# Side-chain substitutions in a nanobody designed against cytidylate kinase

The target was cytidylate kinase from Eubacteriales.

Target sequence: MNKVITISREFGSGGRELGALIAQRFHIPFYDKELIFLAAQGNTLSAEVIEQYEEHLQLNTLWSAGQNLLPFYQQPITDQIYFRQCEIIRKLAEKGPCVIVGRCADKVLDDALCIFAYADMKARIERKIRQGIPGSVQEVEHHIKEIDKKRRHYYEHYTDVKWGDIKNYHLCINTTHNSLEGCADAVAVFAEHFRR

Starting nanobody (VHH), numbered sequentially along the chain: QVQLVETGGGLVQPGGSLKLSCAASGSIFVIYAMGWYRQAPGKQRELVATMFNDLPIFSEDSVKGRFTISRDNAKNTVYLQMNSLKPEDTAVYYCNAIAIGEGTTRYWGQGTQVTVSS

Predicted complex (target, then binder):
């Protein structure tokens, strides 16, 4: 594999997990928005912040319950933080092939294979409930819509491009009716035949 | 379903070196992070160093310049090269990993003893 793969995704579609499977399949590094955010902090991180972040990763289902797990994770993104994250994304891509999930990486990089993962709302709710997100079906659905709205706003604000428009991606994959492993197989075949 | 096995601990004189290894095995998608914690007698467990993927994100101030964390992604193995060891480094060293599978799960090893004594 000689390309950077970017994954944009709807919340609850399994796009992060799909990205990890693709990275494993090609034996290439996997980066997501949280890792990019940590890297953008530079040398200001403390052991306490790292330990809280590790706990957050383990308890990712509590995010939707309204728990305030990480102070820096809930703070607004400034333009300075955005541009620092873009710098990190470019450095990661220069090191070699990798999978990058989120953070407008598809528009920060000129030469990536750009993927968008989506799924039906019912499947997205079921995935998040299986992952332990508390609340009624209606509360989970509302949270899913709020996260997608925030992702769309962030992306469109910084890129001036419509989030999730099929014309902006090389492959859009619906994870509703296939295992994530099956979806990763499809992406692997597409990527192997992908030409500049 | 991930198992972590630490090796490389032992008794060493002040100023000596040890290299700790921790191998992850089992059914995993991706090891997202691997790192080292230590616990001295009568003290709380503390973070020593951690790598997120191939990025060395953190090293504790008291070990900077002496300890180096590294990872072999093909073997799902993290290393801690410990140089210029001091009696204060005496502790049980625990491997830690965060893996992405069907969900995200944190795993701990059983620990390996490092003793720095003349």
């Amino acid at each position: 594999m000689n390309k950077v793969i970017t994954i944009s995704r709807e919340f609850g579609s399994g796009g992060r997990e799909l990205g990890a499977l693709i990275a494993q399949r090609f034996h290439i590094p996997f980066y997501d928005k949280e890792l990019i955010f940590l890297a953008a902090q530079g040398n200001t991180l403390s052991a306490e912040v790292i330990e809280q972040y590790e706990e957050h990763l383990q308890l990712n289902t509590l995010w939707s319950a309204g728990q305030n797990l990480l102070p820096f994770y809930q703070q607004p993104i400034t333009d300075q933080i955005y541009f620092r994250q873009c710098e990190i994304i470019r450095k990661l891509a220069e090191k070699g092939p990798c999978v990058i999930v989120g953070r407008c990486a598809d528009k920060v990089l000129d030469d990536a294979l750009c993927i968008f993962a989506y799924a039906d709302m019912k499947a997205r709710i079921e995935r998040k409930i299986r992952q332990g997100i508390p609340g009624s079906v209606q509360e989970v659905e509302h949270h899913i819509k709020e996260i997608d709205k925030k992702r769309r706003h962030y992306y469109e604000h910084y890129t001036d491009v419509k989030w999730g428009d099929i014309k902006n991606y090389h492959l859009c994959i619906n994870t509703t009716h296939n295992s994530l492993e099956g979806c990763a197989d499809a992406v692997a075949v597409f990527a192997e035949h992908f030409r500049r | 379903q991930v198992q972590l096995v630490e090796t490389g601990g032992g008794l060493v004189q002040p100023g000596g070196s040890l290299k700790l290894s921790c191998a992850a095995s089992g059914s995993i998608f991706v090891i997202y992070a691997m790192g080292w914690y230590r616990q001295a007698p009568g003290k709380q467990r503390e973070l020593v160093a951690t790598m997120f993927n191939d990025l060395p994100i953190f090293s504790e101030d008291s070990v900077k310049g002496r300890f180096t964390i590294s990872r072999d992604n093909a073997k799902n193995t993290v290393y801690l090269q410990m140089n210029s060891l001091k009696p204060e480094d005496t502790a049980v060293y625990y491997c830690n990993a965060i893996a992405i599978g069907e969900g995200t799960t944190r795993y701990w090893g059983q620990g390996t003893q490092v003793t720095v004594s003349s």

All structures and binding effects described here were computed rather than measured and, however plausible, remain predictions.

## CDR2 and the base of CDR3

The first trial made the substitution Leu55→Pro in the binder's CDR2, where leucine rested against target Tyr31, Leu35 and Leu92. The variant was predicted to bind far worse than the starting design, which remained the current lead. No reliable bound arrangement emerged. Proline restricts the backbone and lacks an amide hydrogen, so it may have distorted the loop.

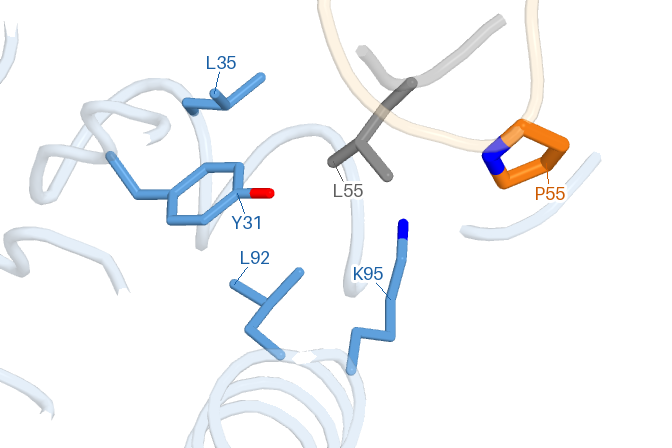
Leu55→Pro overlaid on the earlier pose near target Tyr31, Leu35, Leu92 and Lys95, with the old side chain gray, the new one orange and target residues blue. Dashes in these pictures mark polar contacts in a single prediction; some don't hold up in repeat predictions, and the text doesn't count them.

Phe58→Ile replaced a CDR2 ring that lay against target Ser46, Ala47 and Ile50. The predicted effect was strongly negative, and the variant could not be placed on the target with confidence. Isoleucine is also hydrophobic, which suggested a problem of shape, perhaps its branching next to the backbone.

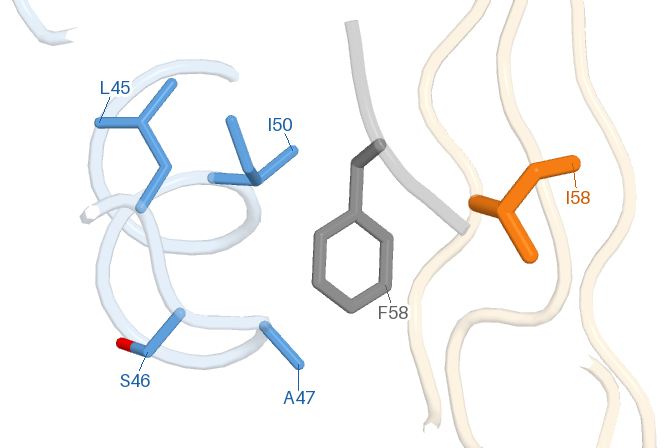
Phe58→Ile overlaid on the earlier pose, beside target Leu45, Ser46, Ala47 and Ile50.

In CDR3, Arg106→Gly removed a side chain that touched target Gln58 and formed a salt bridge with target Glu54. The modelled interaction became much weaker, with no well-defined complex. Either the lost contacts or the backbone flexibility of glycine could have contributed, and this trial did not separate them.

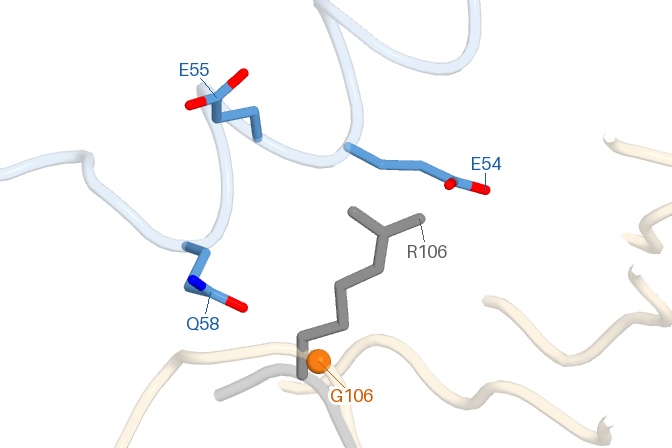
Arg106→Gly superimposed on the earlier pose, with target Glu54, Glu55 and Gln58.

## The edge of CDR1 and the CDR2 surface

Ile28→Ser altered a CDR1 residue that only grazed target Gln24. This variant underperformed the current lead in silico, and its position on the target was uncertain. So marginal a contact did not explain the loss.

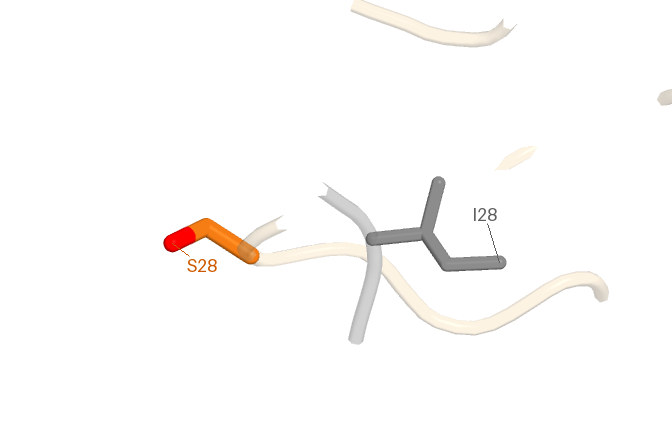
Ile28→Ser overlaid on the earlier pose, with no target residue near enough to be drawn.

Phe58→Met put a flexible, unbranched side chain in place of the binder ring next to target Ser46, Ala47 and Ile50. The variant was a better predicted binder and became the current lead. Met58 made only light contact with target Asn43, Leu45 and Ile50, but the interface shifted elsewhere. Binder Phe29 gained contact with target Glu17 and Ala20, and binder Val30 with target Phe30. Binder Tyr32 lost its hydrogen bond to target Tyr53, and binder Thr104 left target Leu57. Methionine may therefore have helped by letting the whole nanobody settle differently.

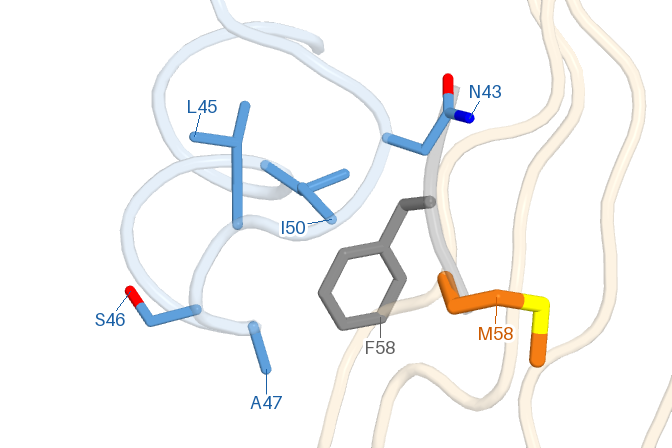
Phe58→Met beside target Asn43, Leu45, Ser46, Ala47 and Ile50.

With Met58 in place, Asn53→Thr changed a CDR2 residue that hydrogen-bonded to the backbone of target Phe30. Predicted binding was far worse, and no dependable pose was found. Threonine can also form hydrogen bonds, but its branched shape may have fitted poorly so near the target's main chain.

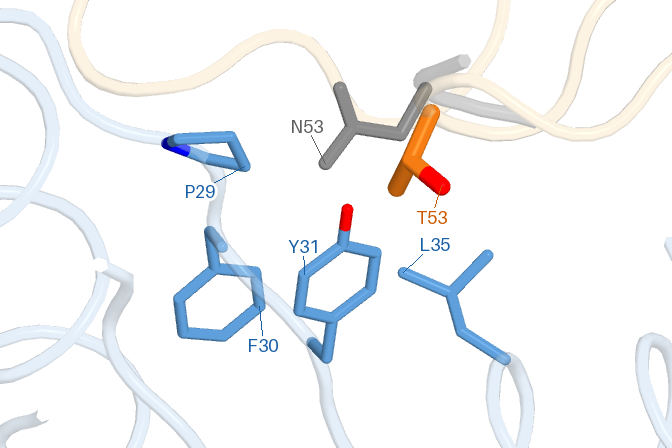
Asn53→Thr superimposed on the earlier pose, near target Pro29, Phe30, Tyr31 and Leu35.

The next trial introduced Leu55→Ile at a binder position that, in the current lead, touched target Ala39. The modelled interaction was essentially unchanged, and leucine was retained. Isoleucine kept the same contact, consistent with a site that accepted either aliphatic shape.

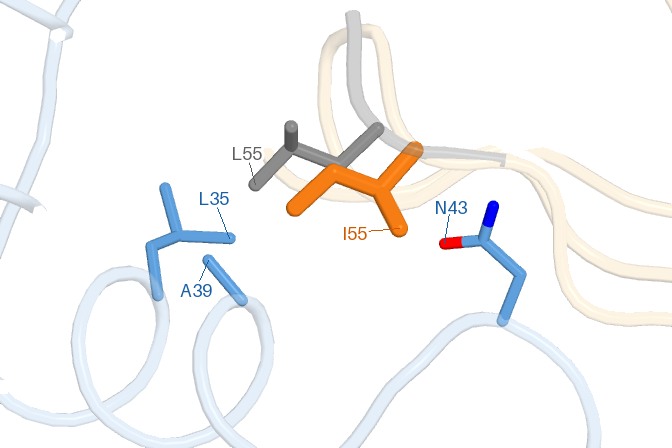
Leu55→Ile with target Leu35, Ala39 and Asn43.

## The aromatic residues of CDR1 and their neighbors

Tyr32→Trp and Asn53→Arg were made together. Binder Tyr32 had contacted target Phe30, Asp32, Leu35 and Leu57 and hydrogen-bonded to Asp32, while binder Asn53 had bonded to the backbone of target Phe30. The pair had a large negative predicted effect and left the binding geometry unresolved. Both replacements were bulkier, making crowding plausible, but neither could be blamed individually.

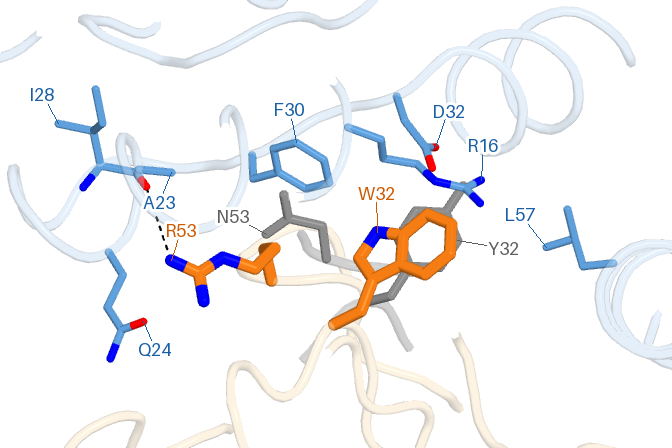
Tyr32→Trp and Asn53→Arg among target residues including Arg16, Gln24, Phe30, Asp32 and Leu57.

Tyr32→Phe kept the binder's ring but removed the hydroxyl available for hydrogen bonding to target Asp32. The result was a much poorer predicted binder with no convincing placement. Because only the hydroxyl differed, the bond to the aspartate was probably important: a carboxylate at an interface generally needs polar partners to replace the water it loses.

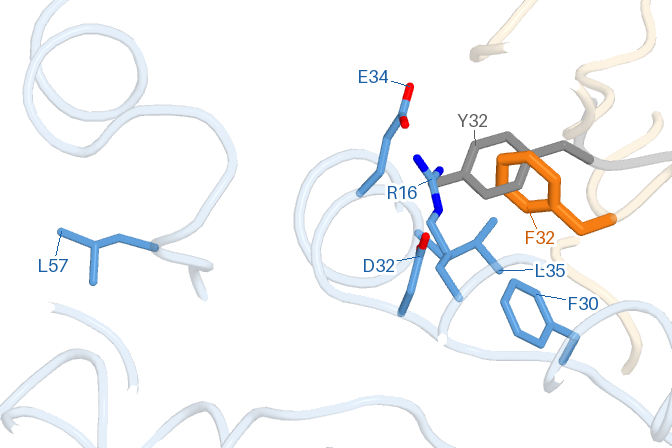
Tyr32→Phe with target Arg16, Phe30, Asp32, Glu34, Leu35 and Leu57.

Phe29→Leu shrank a CDR1 side chain that lay along a target helix at Glu17, Ala20 and Leu21. The modelled interaction got weaker. Leu29 kept only Leu21 of those partners and made a backbone hydrogen bond to target Gln24. Binder Val30 lost contact with target Phe30, and binder Thr104 lost its hydrogen bond to target Arg16. Binder Glu102 moved away from the like charge of target Glu181 and gained a salt bridge with target Arg130, but this apparently did not offset the losses.

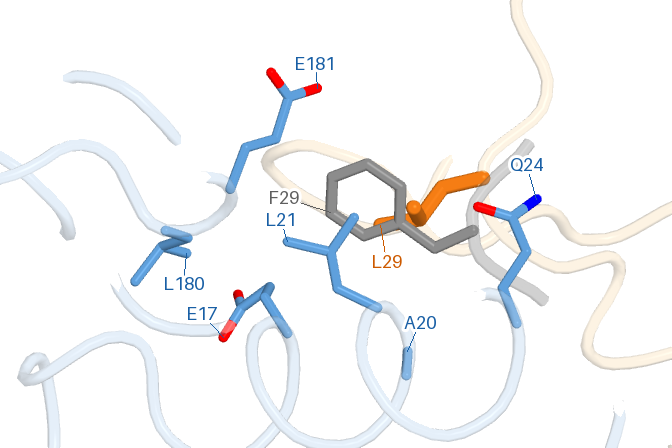
Phe29→Leu near target Glu17, Ala20, Leu21, Gln24, Leu180 and Glu181.

## Nonpolar contacts of CDR2 and CDR1

Leu55→Lys placed a positive charge where the binder's leucine met target Ala39. The variant underperformed by a wide margin in silico, and its contacts could not be assigned reliably. Since isoleucine had been tolerated, the likely difficulty was a long, charged side chain at a nonpolar contact.

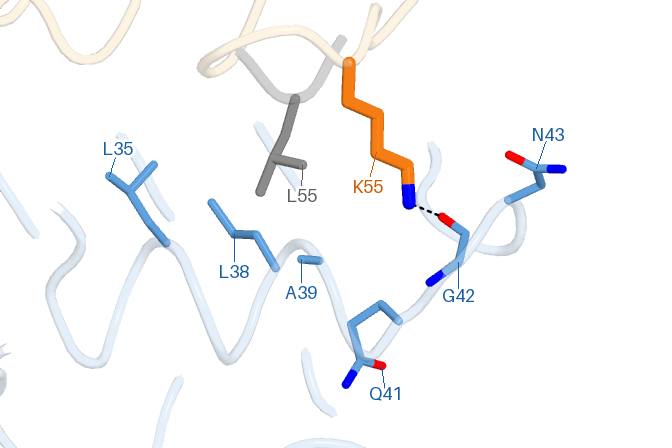
Leu55→Lys beside target Leu35, Leu38, Ala39, Gln41, Gly42 and Asn43.

Phe52→Tyr added a hydroxyl to a CDR2 ring surrounded by target Leu35, Leu38, Tyr53, Glu54 and Leu57. The predicted effect was about neutral, so phenylalanine stayed. Tyr52 gained a hydrogen bond to Glu54 and lost contact with Leu57 while keeping its other partners. The polar gain and the nonpolar loss may have roughly cancelled.

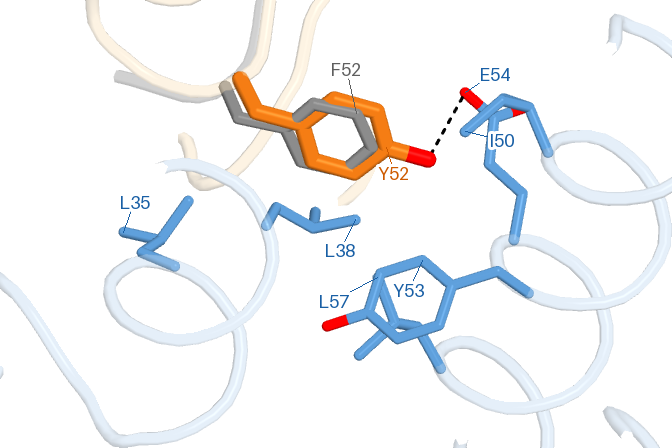
Phe52→Tyr among target Leu35, Leu38, Ile50, Tyr53, Glu54 and Leu57.

In CDR1, Val30→Arg replaced a compact side chain that sat against target Ala20 and Phe30. This design was predicted to bind far worse and had no clear docking position. Arginine was probably too large and too polar for that patch, and nearby target Arg16 may have repelled it.

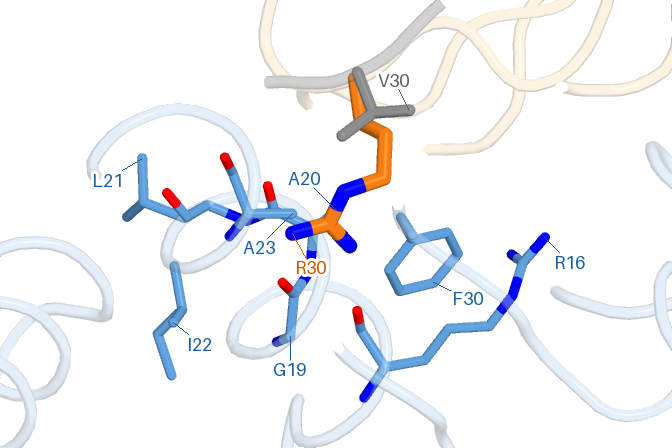
Val30→Arg overlaid on the earlier pose, with target residues including Arg16, Ala20, Leu21 and Phe30.

## Polar positions across the loops

Thr105→Lys changed a CDR3 residue that had no persistent contact with the target. The modelled interaction weakened sharply, and no trustworthy complex was obtained. Direct contacts offered no explanation, although an effect on loop shape or charge was possible.

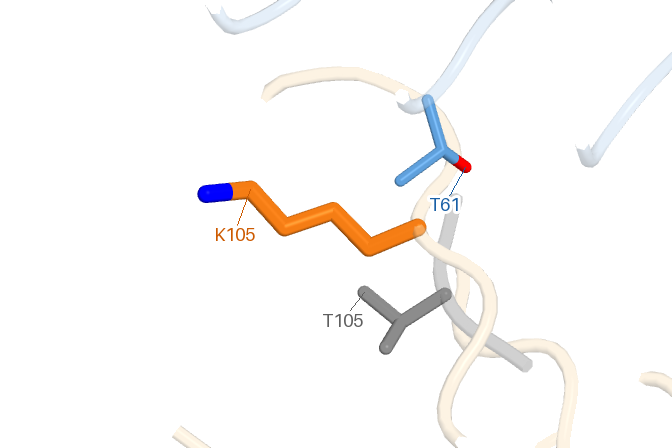
Thr105→Lys with target Thr61.

Asn53→Ser and Arg106→Ser were combined in the next trial. Binder Asn53 had hydrogen-bonded to the backbone of target Phe30, and binder Arg106 had touched target Gln58 and formed a salt bridge with target Glu54. The double variant outperformed the current lead in silico, and both substitutions were carried forward.

Ser53 preserved the bond to the backbone, whereas Ser106 had no lasting target contact. New contacts joined binder Val30 to target Leu21, binder Tyr37 to target Glu54, and binder Asp54 to target Pro29. Binder Phe29, Val30 and Tyr32 lost contact with target Ala20, Phe30 and Leu57, respectively. The smaller side chains may have allowed a better overall seating, though neither could be credited alone. The salt bridge was dispensable in this setting, hinting that the earlier Arg106→Gly result owed something to glycine itself or to the different surrounding sequence.

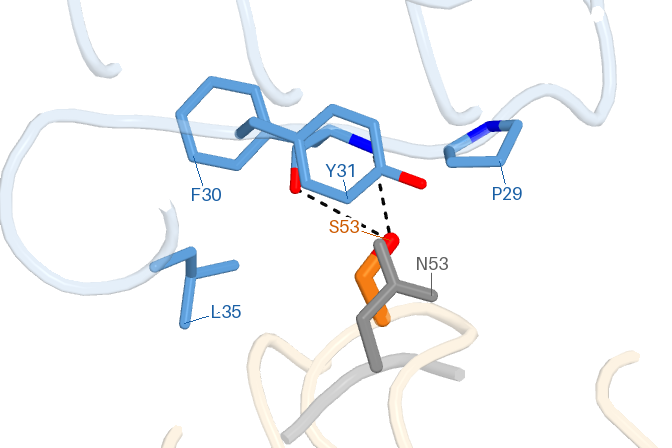
Asn53→Ser beside target Pro29, Phe30, Tyr31 and Leu35.

Tyr32→Arg replaced the CDR1 ring that now touched target Phe30, Asp32 and Leu35 and still hydrogen-bonded to Asp32. The variant was a far poorer predicted binder, with an uncertain orientation. Although arginine can pair with aspartate, it presumably could not reproduce the fit of a rigid ring with a precisely placed hydroxyl.

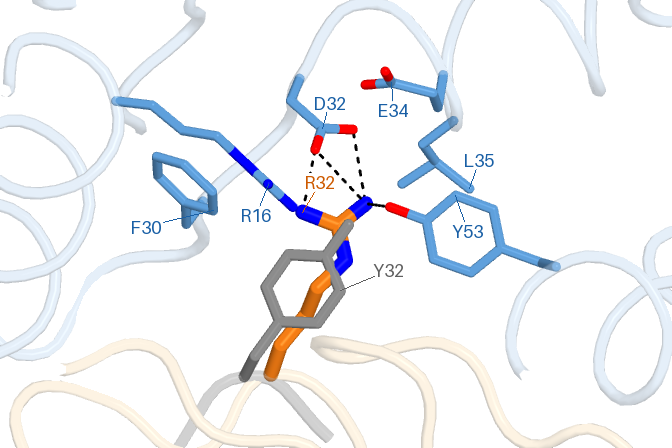
Tyr32→Arg with target Arg16, Phe30, Asp32, Glu34, Leu35 and Tyr53.

## CDR2 against the target's loops

Ile57→Phe enlarged a CDR2 side chain that leaned on target Leu45. The modelled interaction got stronger, and this variant became the current lead. Phe57 kept Leu45 and also reached target Leu38, Gly42 and Asn43, spanning a helix and the adjoining loop. Elsewhere, binder framework residue Leu47 gained a backbone hydrogen bond to target Glu54, while binder Ile98 and Ile100 met target Tyr53 and Phe30, respectively. The broad ring probably covered surface that isoleucine could not reach, and may have improved the seating of CDR3.

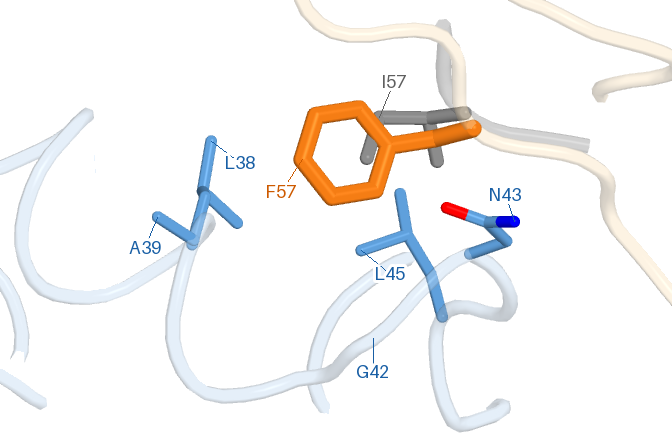
Ile57→Phe with target Leu38, Ala39, Gly42, Asn43 and Leu45.

Ser53→Lys put a long, charged side chain in place of the binder serine that hydrogen-bonded to the backbone of target Phe30. The predicted effect was large and negative, and serine was kept. No credible bound structure emerged. Lysine was probably hard to accommodate at a close approach to the main chain, where even threonine had fared poorly.

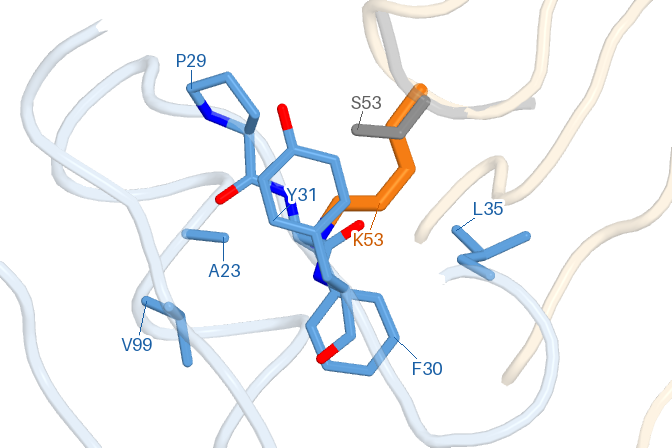
Ser53→Lys superimposed on the earlier pose, near target Ala23, Pro29, Phe30, Tyr31, Leu35 and Val99.

## The interface as a whole

The best design overall carried Asn53→Ser, Ile57→Phe, Phe58→Met and Arg106→Ser. It was predicted to bind far better than the starting nanobody, with moderate confidence in the modelled interface.

Final sequence: QVQLVETGGGLVQPGGSLKLSCAASGSIFVIYAMGWYRQAPGKQRELVATMFSDLPFMSEDSVKGRFTISRDNAKNTVYLQMNSLKPEDTAVYYCNAIAIGEGTTSYWGQGTQVTVSS

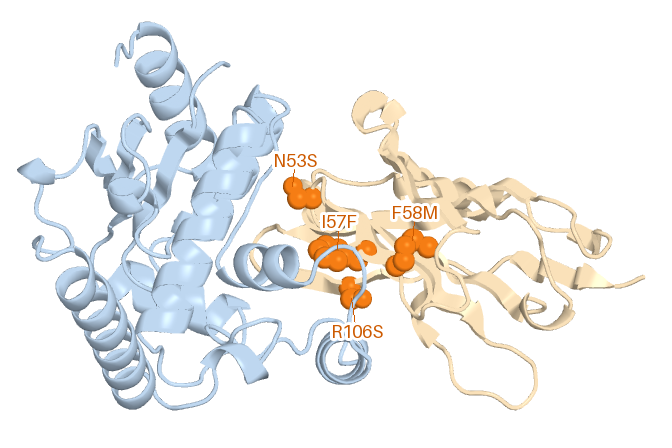
The whole final complex, with the target pale blue, the binder pale orange and side chains that differ from the start shown as orange spheres.

In CDR1, the predictions favored tyrosine at position 32, with its ring against target Phe30 and Leu35 and its hydroxyl available to target Asp32. They also preferred isoleucine to serine at 28, phenylalanine to leucine at 29, and compact, nonpolar valine to arginine at 30, beside target Ala20 and Leu21.

In CDR2, they favored an aromatic ring at 52 against target Leu35, Leu38 and Tyr53, and serine or asparagine at 53 to bond with the backbone of target Phe30. Position 55 accepted leucine or isoleucine. Near the target loop from Gly42 to Leu45, the preferred pair was phenylalanine at 57 and methionine at 58, whose backbone ultimately hydrogen-bonded to the backbones of target Asn43 and Leu45.

Other contacts supported the final model but were never varied. Binder Ile98 lay against target Tyr53 and Leu57, and binder Ile100 against target Arg16, Glu17, Ala20 and Phe30. Salt bridges joined binder Asp54 to target Lys95 and binder Glu102 to target Arg127 and Arg130. Binder position 106 needed no salt bridge when both it and position 53 were serine.

The predictions argued against proline at binder position 55, glycine at 106, and branching next to the backbone at 53 or 58. They also disfavored a new lysine or arginine at 30, 32, 53, 55 or 105. Overall, they favored a binder that kept its hydrogen bonds to target Asp32 and the Phe30 backbone while extending nonpolar coverage around target Leu38 and Leu45.